# Side-chain changes in a nanobody against a bacterial SnoaL-like polyketide cyclase

Target, a bacterial SnoaL-like polyketide cyclase: MDRTEKRSAREVLDDHLKESQTGSVEADLARNYAEDVVVLMRGEAHHGHEGVRGLARLLRQELPDASFEYGSCVVASEFGFLEWSGRGGQAYVKDGADSYVIREGKIVAQTIHYTVQRSSAS

Starting nanobody (VHH): QLQLVESGGGLVQPGGSLRLSCEASGSTSSIDDMAWYRQAPGKQRELVAWIFSGGSTIYADSVKGRFTISRDNAKNTVYLQMNSLRPEDTAIYYCAAFTDPKGYSPDHWGKGTPVTVSS

Folding the sequences together gives this model.
């Protein structure tokens, strides 16, 4: 008999995106992120669940009370790619893009790019 | 409980420098990330600089290259070195800390230290 299968890369990514909308960072970390995950953003490496927690906080501070729209979401093999936009307060993001490496039912690597723009700067 | 106390603000001429300090006392082992915010008269509070628990730093575009955030864990102190100050840097500067792993907002704030950049 085969062993219990781990979640697919698509299942992990879908659950992660659902948790990102709900704001439950701790549930997302426990289910979807490897303990030794590496996330690359703005020229820096962020390690482990503590790194992810910090980046989630930063995004919410940059986009207060954010709403996110997910565009293309592609999964191939162990790889995921997400395009997104967001708006919160007087700030918005039009160019959000994340990549993922997902192994054994967990995100083991992620890259993040986005530019925060402010509407009051018009 | 955790307390944050800022110091180092004052009046300075354009092009000058100031070093702000934020000393943490009390339950300092619960601190994850720390940040400096500022609020100018009539404006919303804005993020200036962020230091992650792992040591990485992020800056607002308006201060990048002029301001440096740093952390001395032995002294439980976070600094903001502000160089090449401009009149638009005039604000009350606040130190903030994140201690709640479930929270997205700072849960501890200092009282603020005023900075005025004027001729």

The site centred on a helical stretch of the target from E50 to E62, flanked by R42 in a loop and by E44 and H46 in a strand. In the starting model, the binder's CDR1 faced target R57, CDR2 lay across the helix and strand, and CDR3 ran along the helix. Residues are numbered sequentially along each chain, not by an antibody scheme. All structures and binding effects were computed rather than measured and, however plausible, remain predictions.

## CDR3 and CDR2 along the helix

The starting nanobody served as the working design for F98G/Y104W. Binder F98 had rested on target R57, while Y104 had touched G23, V25, A56, R57 and R60, with hydrogen bonds to G23 and Q61. The pair was predicted to impair binding severely, and no reliable pose emerged. Glycine may have removed useful packing and loosened CDR3, but this variant alone could not separate the changes.

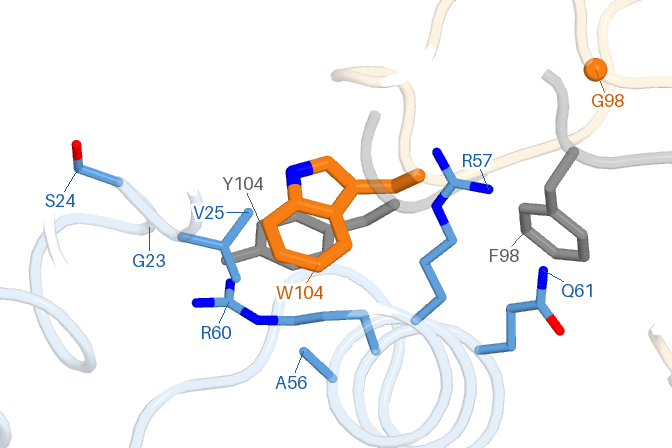
F98G/Y104W near target V25, R57, R60 and Q61, with old side chains in gray, new ones in orange and target residues in blue. Only one of the repeated predictions is pictured each time, with dashes for its possible hydrogen bonds; only those that persist from model to model count as bonds in the text.

Y104W was then made alone, replacing the same broadly contacting tyrosine. Predicted binding was essentially unchanged, and the change was not kept. Tryptophan preserved the contacts except those with target G23, which therefore seemed dispensable. This implicated F98G, alone or in combination, in the preceding loss.

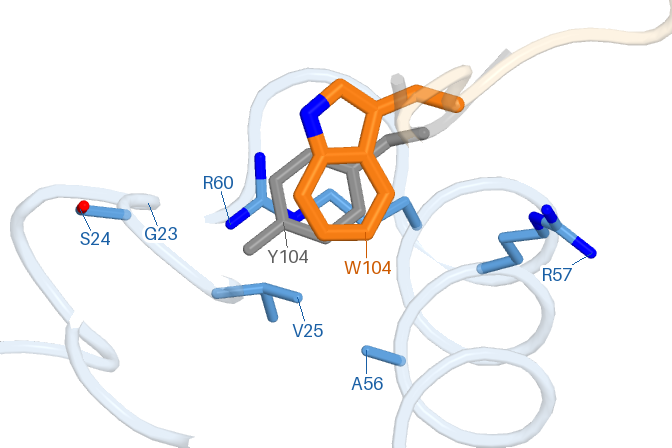
Y104W beside target G23, V25, A56, R57 and R60.

P101W replaced a CDR3 proline that lay against target R53. The change was predicted to impair binding. Tryptophan still touched R53, so the contacts offered no explanation; proline may have helped to shape the loop.

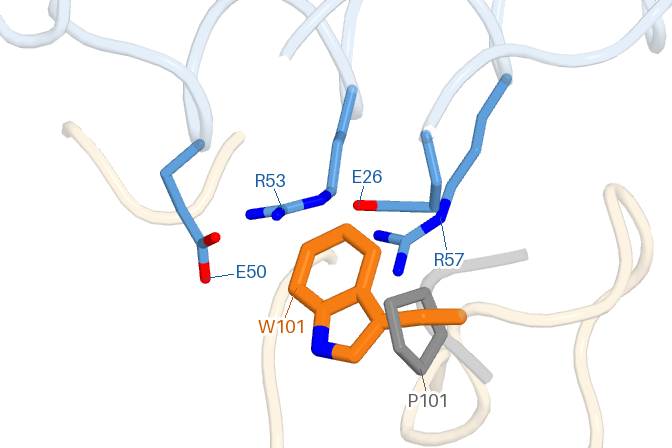
P101W with target E26, E50, R53 and R57.

F52L/F98D altered binder F52, which had nestled against target H46, G54, L55 and L58, and binder F98, which had touched R57. A large impairment of binding was predicted, with no dependable pose. Leucine may have filled the mostly nonpolar patch less well, or aspartate may have been a poor substitute for a ring, even beside arginine.

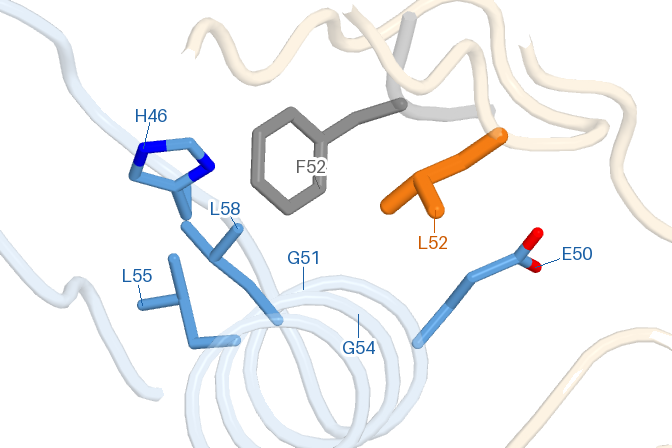
F52L among target H46, G54, L55 and L58.

In CDR2, S53I/S56F replaced one serine that hydrogen-bonded to target E50 and another that touched target E44. This variant was predicted to impair binding greatly and could not be placed with confidence. Bulky nonpolar groups probably suited these acidic neighbours poorly, although either change could have been responsible.

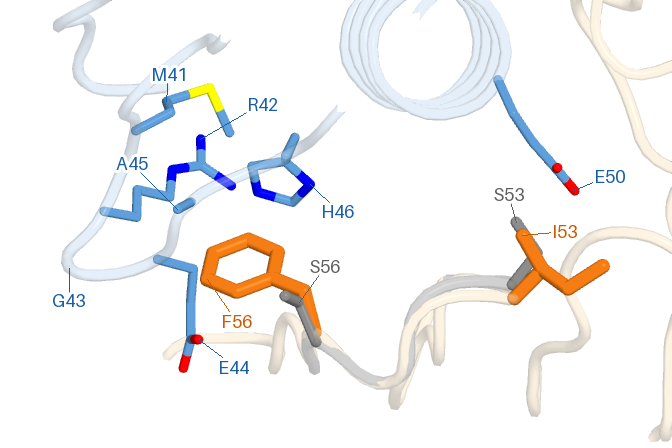
S53I/S56F laid onto the earlier design's pose, near target E44, H46 and E50.

P106E changed a CDR3 proline that only grazed target Q61. It was predicted to improve binding and became the working design. The glutamate made no persistent target contact, but binder Q44 and S56 gained hydrogen bonds to target Q90 and H46, respectively, and binder D100 gained a salt bridge to R57. Binder Y37 lost its hydrogen bond to Q61, F98 its packing on R57, and Y104 its packing on V25. The benefit was probably indirect, with removal of proline letting the loop settle differently.

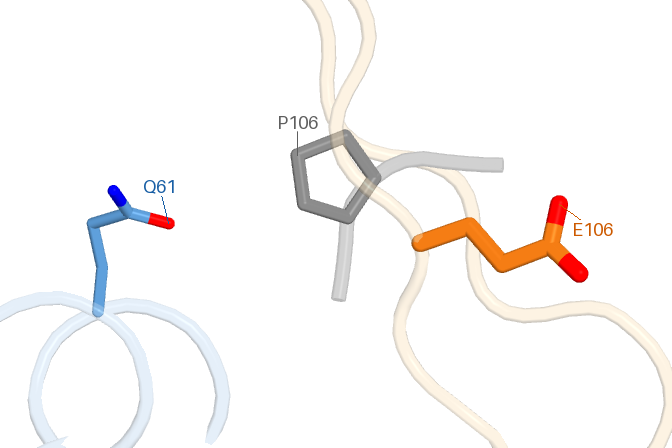
P106E next to target Q61.

## Around target R57, L58 and R60

On the P106E background, D33I replaced a CDR1 aspartate that packed against target R57 and formed a salt bridge with it. Binding was predicted to be strongly impaired, and no credible pose remained. The charge pair was probably an anchor that isoleucine could not provide.

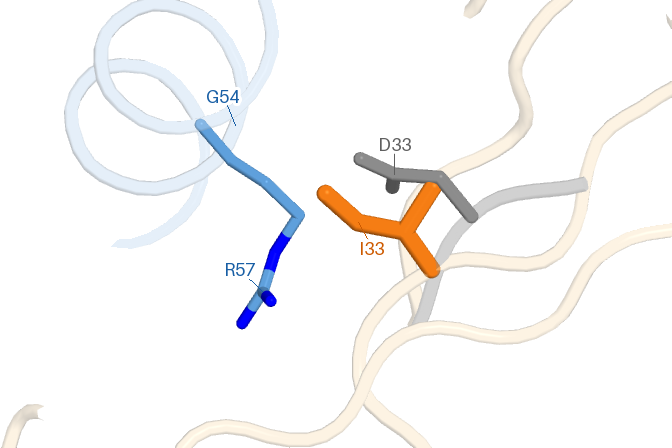
D33I beside target G54 and R57.

I58E/S105Y changed binder I58, which had lain against target R42 and L58, and binder S105, which had touched R60. Together they were predicted to impair binding severely, leaving the pose uncertain. A charge beside target L58 or crowding by tyrosine near R60 could each have contributed.

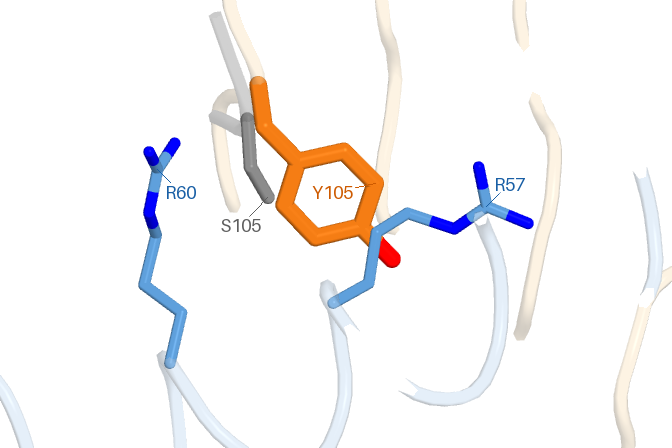
S105Y laid onto the earlier design's pose, with target R57 and R60.

I58L/G103L exchanged the same isoleucine for its isomer and replaced a CDR3 glycine that brushed target R60. The variant was predicted to impair binding. Binder L58 kept contact with target R42 but not target L58, and L103 found no stable partner. Binder D100 lost its salt bridge, while the hydrogen bond from S56 moved from target H46 to the A45 backbone. Isoleucine's shape or glycine's flexibility may have mattered, but neither was tested alone.

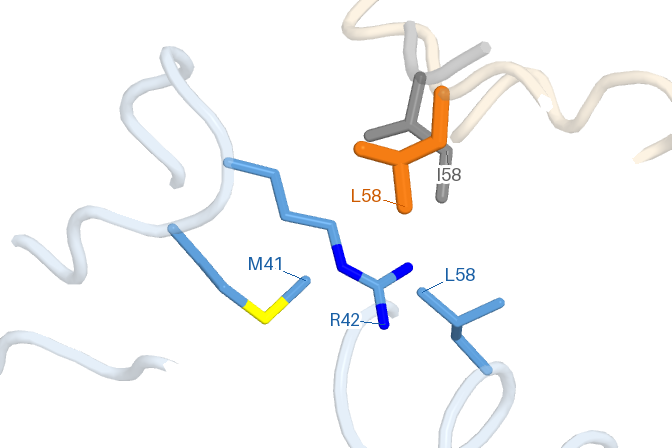
Binder change I58L near target M41, R42 and L58.

## The loops around target E50 and R57

D32L/S53N changed residues close to target E50. Binder D32 had packed against target R57 and formed a salt bridge with it, but also sat near the like charge of E50, to which binder S53 was hydrogen-bonded. The pair was predicted to improve binding and joined P106E in the working design. L32 still lay against R57, and N53 retained the hydrogen bond. Relief of repulsion may have outweighed the lost salt bridge, although asparagine could also have supplied the gain.

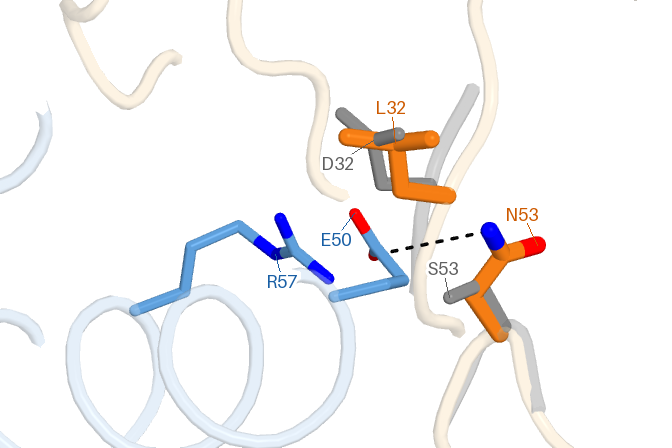
D32L/S53N with target E50 and R57.

D100P replaced a CDR3 aspartate that by then made only marginal contact with target R57. The prediction was a large impairment of binding. Proline had no lasting target contact, the pose shifted, and binder I58 came away from target L58. A constrained backbone lacking its amide hydrogen may have reshaped CDR3 and displaced the binder.

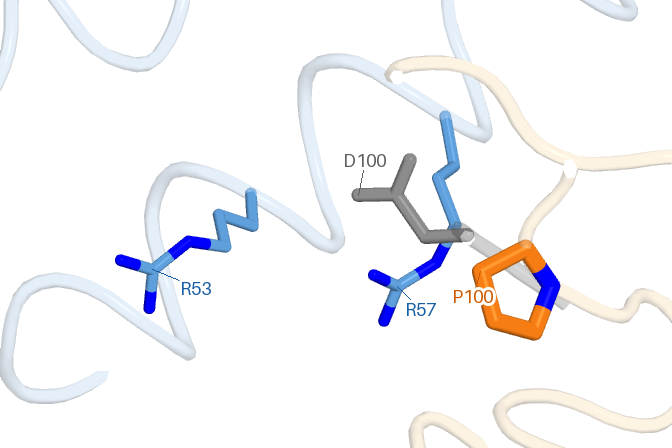
D100P near target R53 and R57.

L32W enlarged the CDR1 leucine resting on target R57. It was predicted to impair binding sharply. Tryptophan touched both E50 and R57, but binder D33 now lay near the like charge of E50. Binder I58 lost contact with target L58, and S56 traded its hydrogen bond to H46 for one to the A45 backbone. Accommodating the large ring apparently cost more elsewhere than it gained locally.

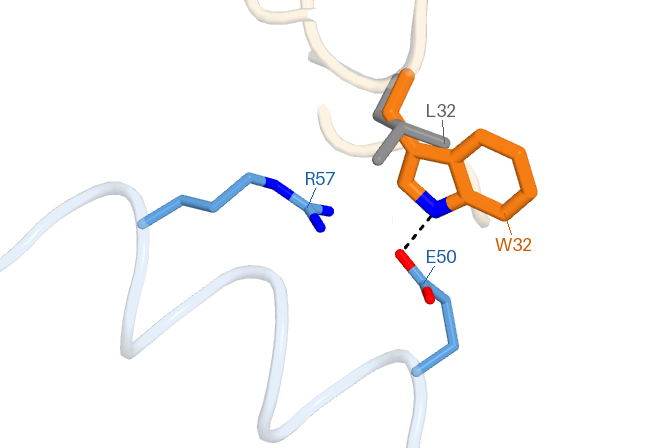
L32W beside target E50 and R57.

L32I/S56I altered that leucine on target R57 along with binder S56, which had touched target E44 and hydrogen-bonded to H46. Severely impaired binding was predicted, and no trustworthy pose was found. Isoleucine at 56 could not reproduce a hydroxyl's hydrogen bond, a plausible cause, though different branching at 32 may also have contributed.

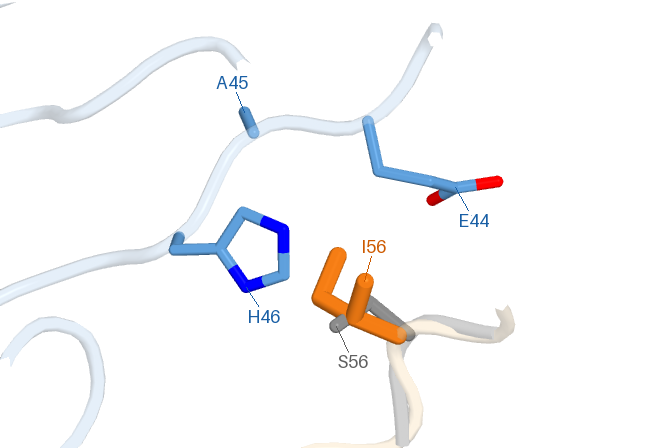
S56I laid onto the earlier design's pose, near target E44, A45 and H46.

## The helix face from target Q61 to E50

E106L replaced the CDR3 glutamate that had no consistent contact with the target. The change was predicted to improve binding and was carried into the working design. L106 packed against target Q61 and formed a backbone hydrogen bond with it. Binder F98 moved its packing from Q61 to R57, S56 gained packing on H46, and P101 gained a backbone hydrogen bond to R60. Leucine probably kept the backbone freedom gained by removing proline while adding a nonpolar surface for the glutamine's methylene groups.

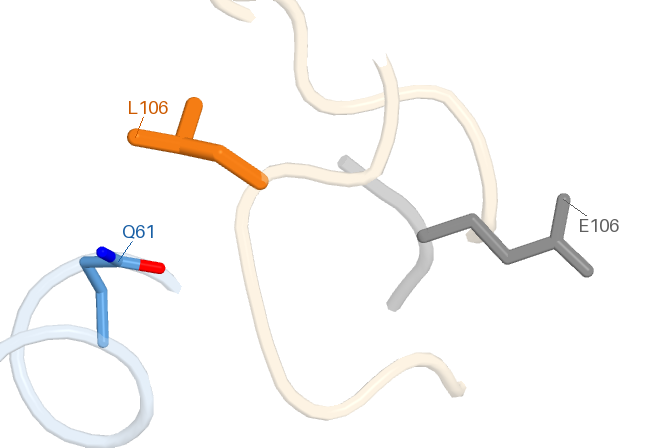
E106L beside target Q61, with the old binder laid onto the new pose.

F52S removed the CDR2 ring that had covered target H46, G54, L55 and L58. Binding was predicted to be greatly impaired, and the complex could not be modelled reliably. Because target G54 has no side chain, it probably left a hollow that phenylalanine filled and serine could not. The earlier F52L/F98D result was consistent with this reading.

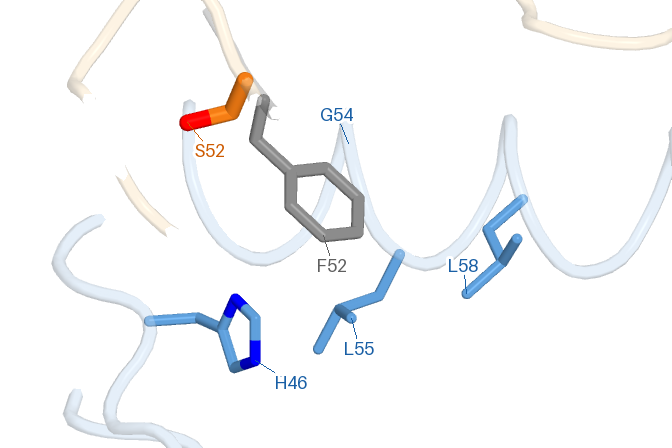
F52S laid onto the earlier design's pose, among target H46, G54, L55 and L58.

L32Y put a phenol ring in place of the leucine lying on target R57. It was predicted to impair binding and was not adopted. Tyrosine packed against target E50 instead, binder N53 lost its hydrogen bond to E50, and binder D33 came near that same acid. Binder S56 lost its packing on H46, the P101 backbone bond moved from R60 to R57, and K102 touched target E26. As with tryptophan, an aromatic ring here seemed to bring like charges together.

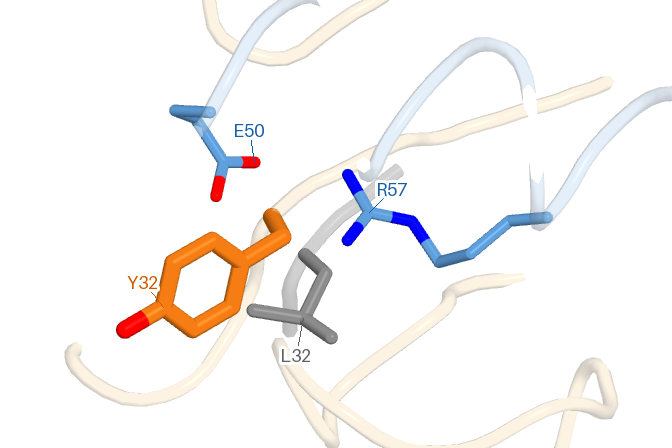
L32Y with target E50 and R57.

## The interface as a whole

The best design carried D32L/S53N/P106L relative to the start. These changes together were predicted to improve binding greatly, and the interface was modelled with confidence.

Final nanobody: QLQLVESGGGLVQPGGSLRLSCEASGSTSSILDMAWYRQAPGKQRELVAWIFNGGSTIYADSVKGRFTISRDNAKNTVYLQMNSLRPEDTAIYYCAAFTDPKGYSLDHWGKGTPVTVSS

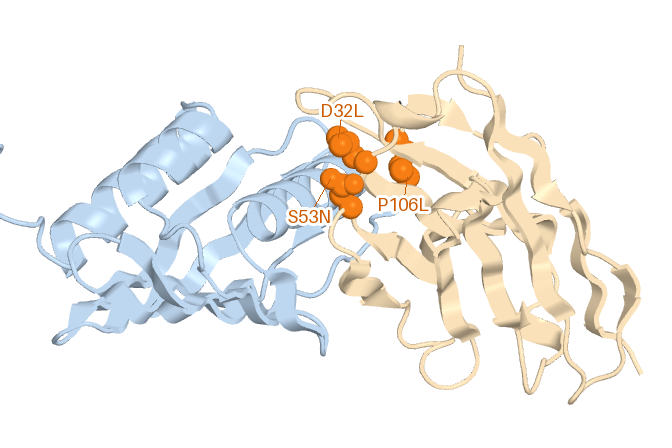
The whole final complex, with the target in pale blue, the binder in pale orange and side chains that differ from the start as orange spheres.

The predictions favored a binder anchored by an acidic D33 against target R57 and an aromatic F52 on the patch around target G54. Binder W50 and I58 added nonpolar cover over target L58, and F98 lay on R57, although none was changed alone. Leucine was favored at 106, against target Q61, and at 32, where it packed on R57 without placing a charge near E50. Small hydrogen-bonding side chains appeared to suit 53 and 56, facing target E50 and H46, while 104 accepted tyrosine or tryptophan.

The predictions disfavored aromatic bulk at 32, loss of the charge at 33 or the ring at 52, and, on the evidence of paired changes only, large nonpolar groups at 53 and 56. In CDR3 the value of proline depended on position: it was preferred to tryptophan at 101 but was best avoided at 100 and 106.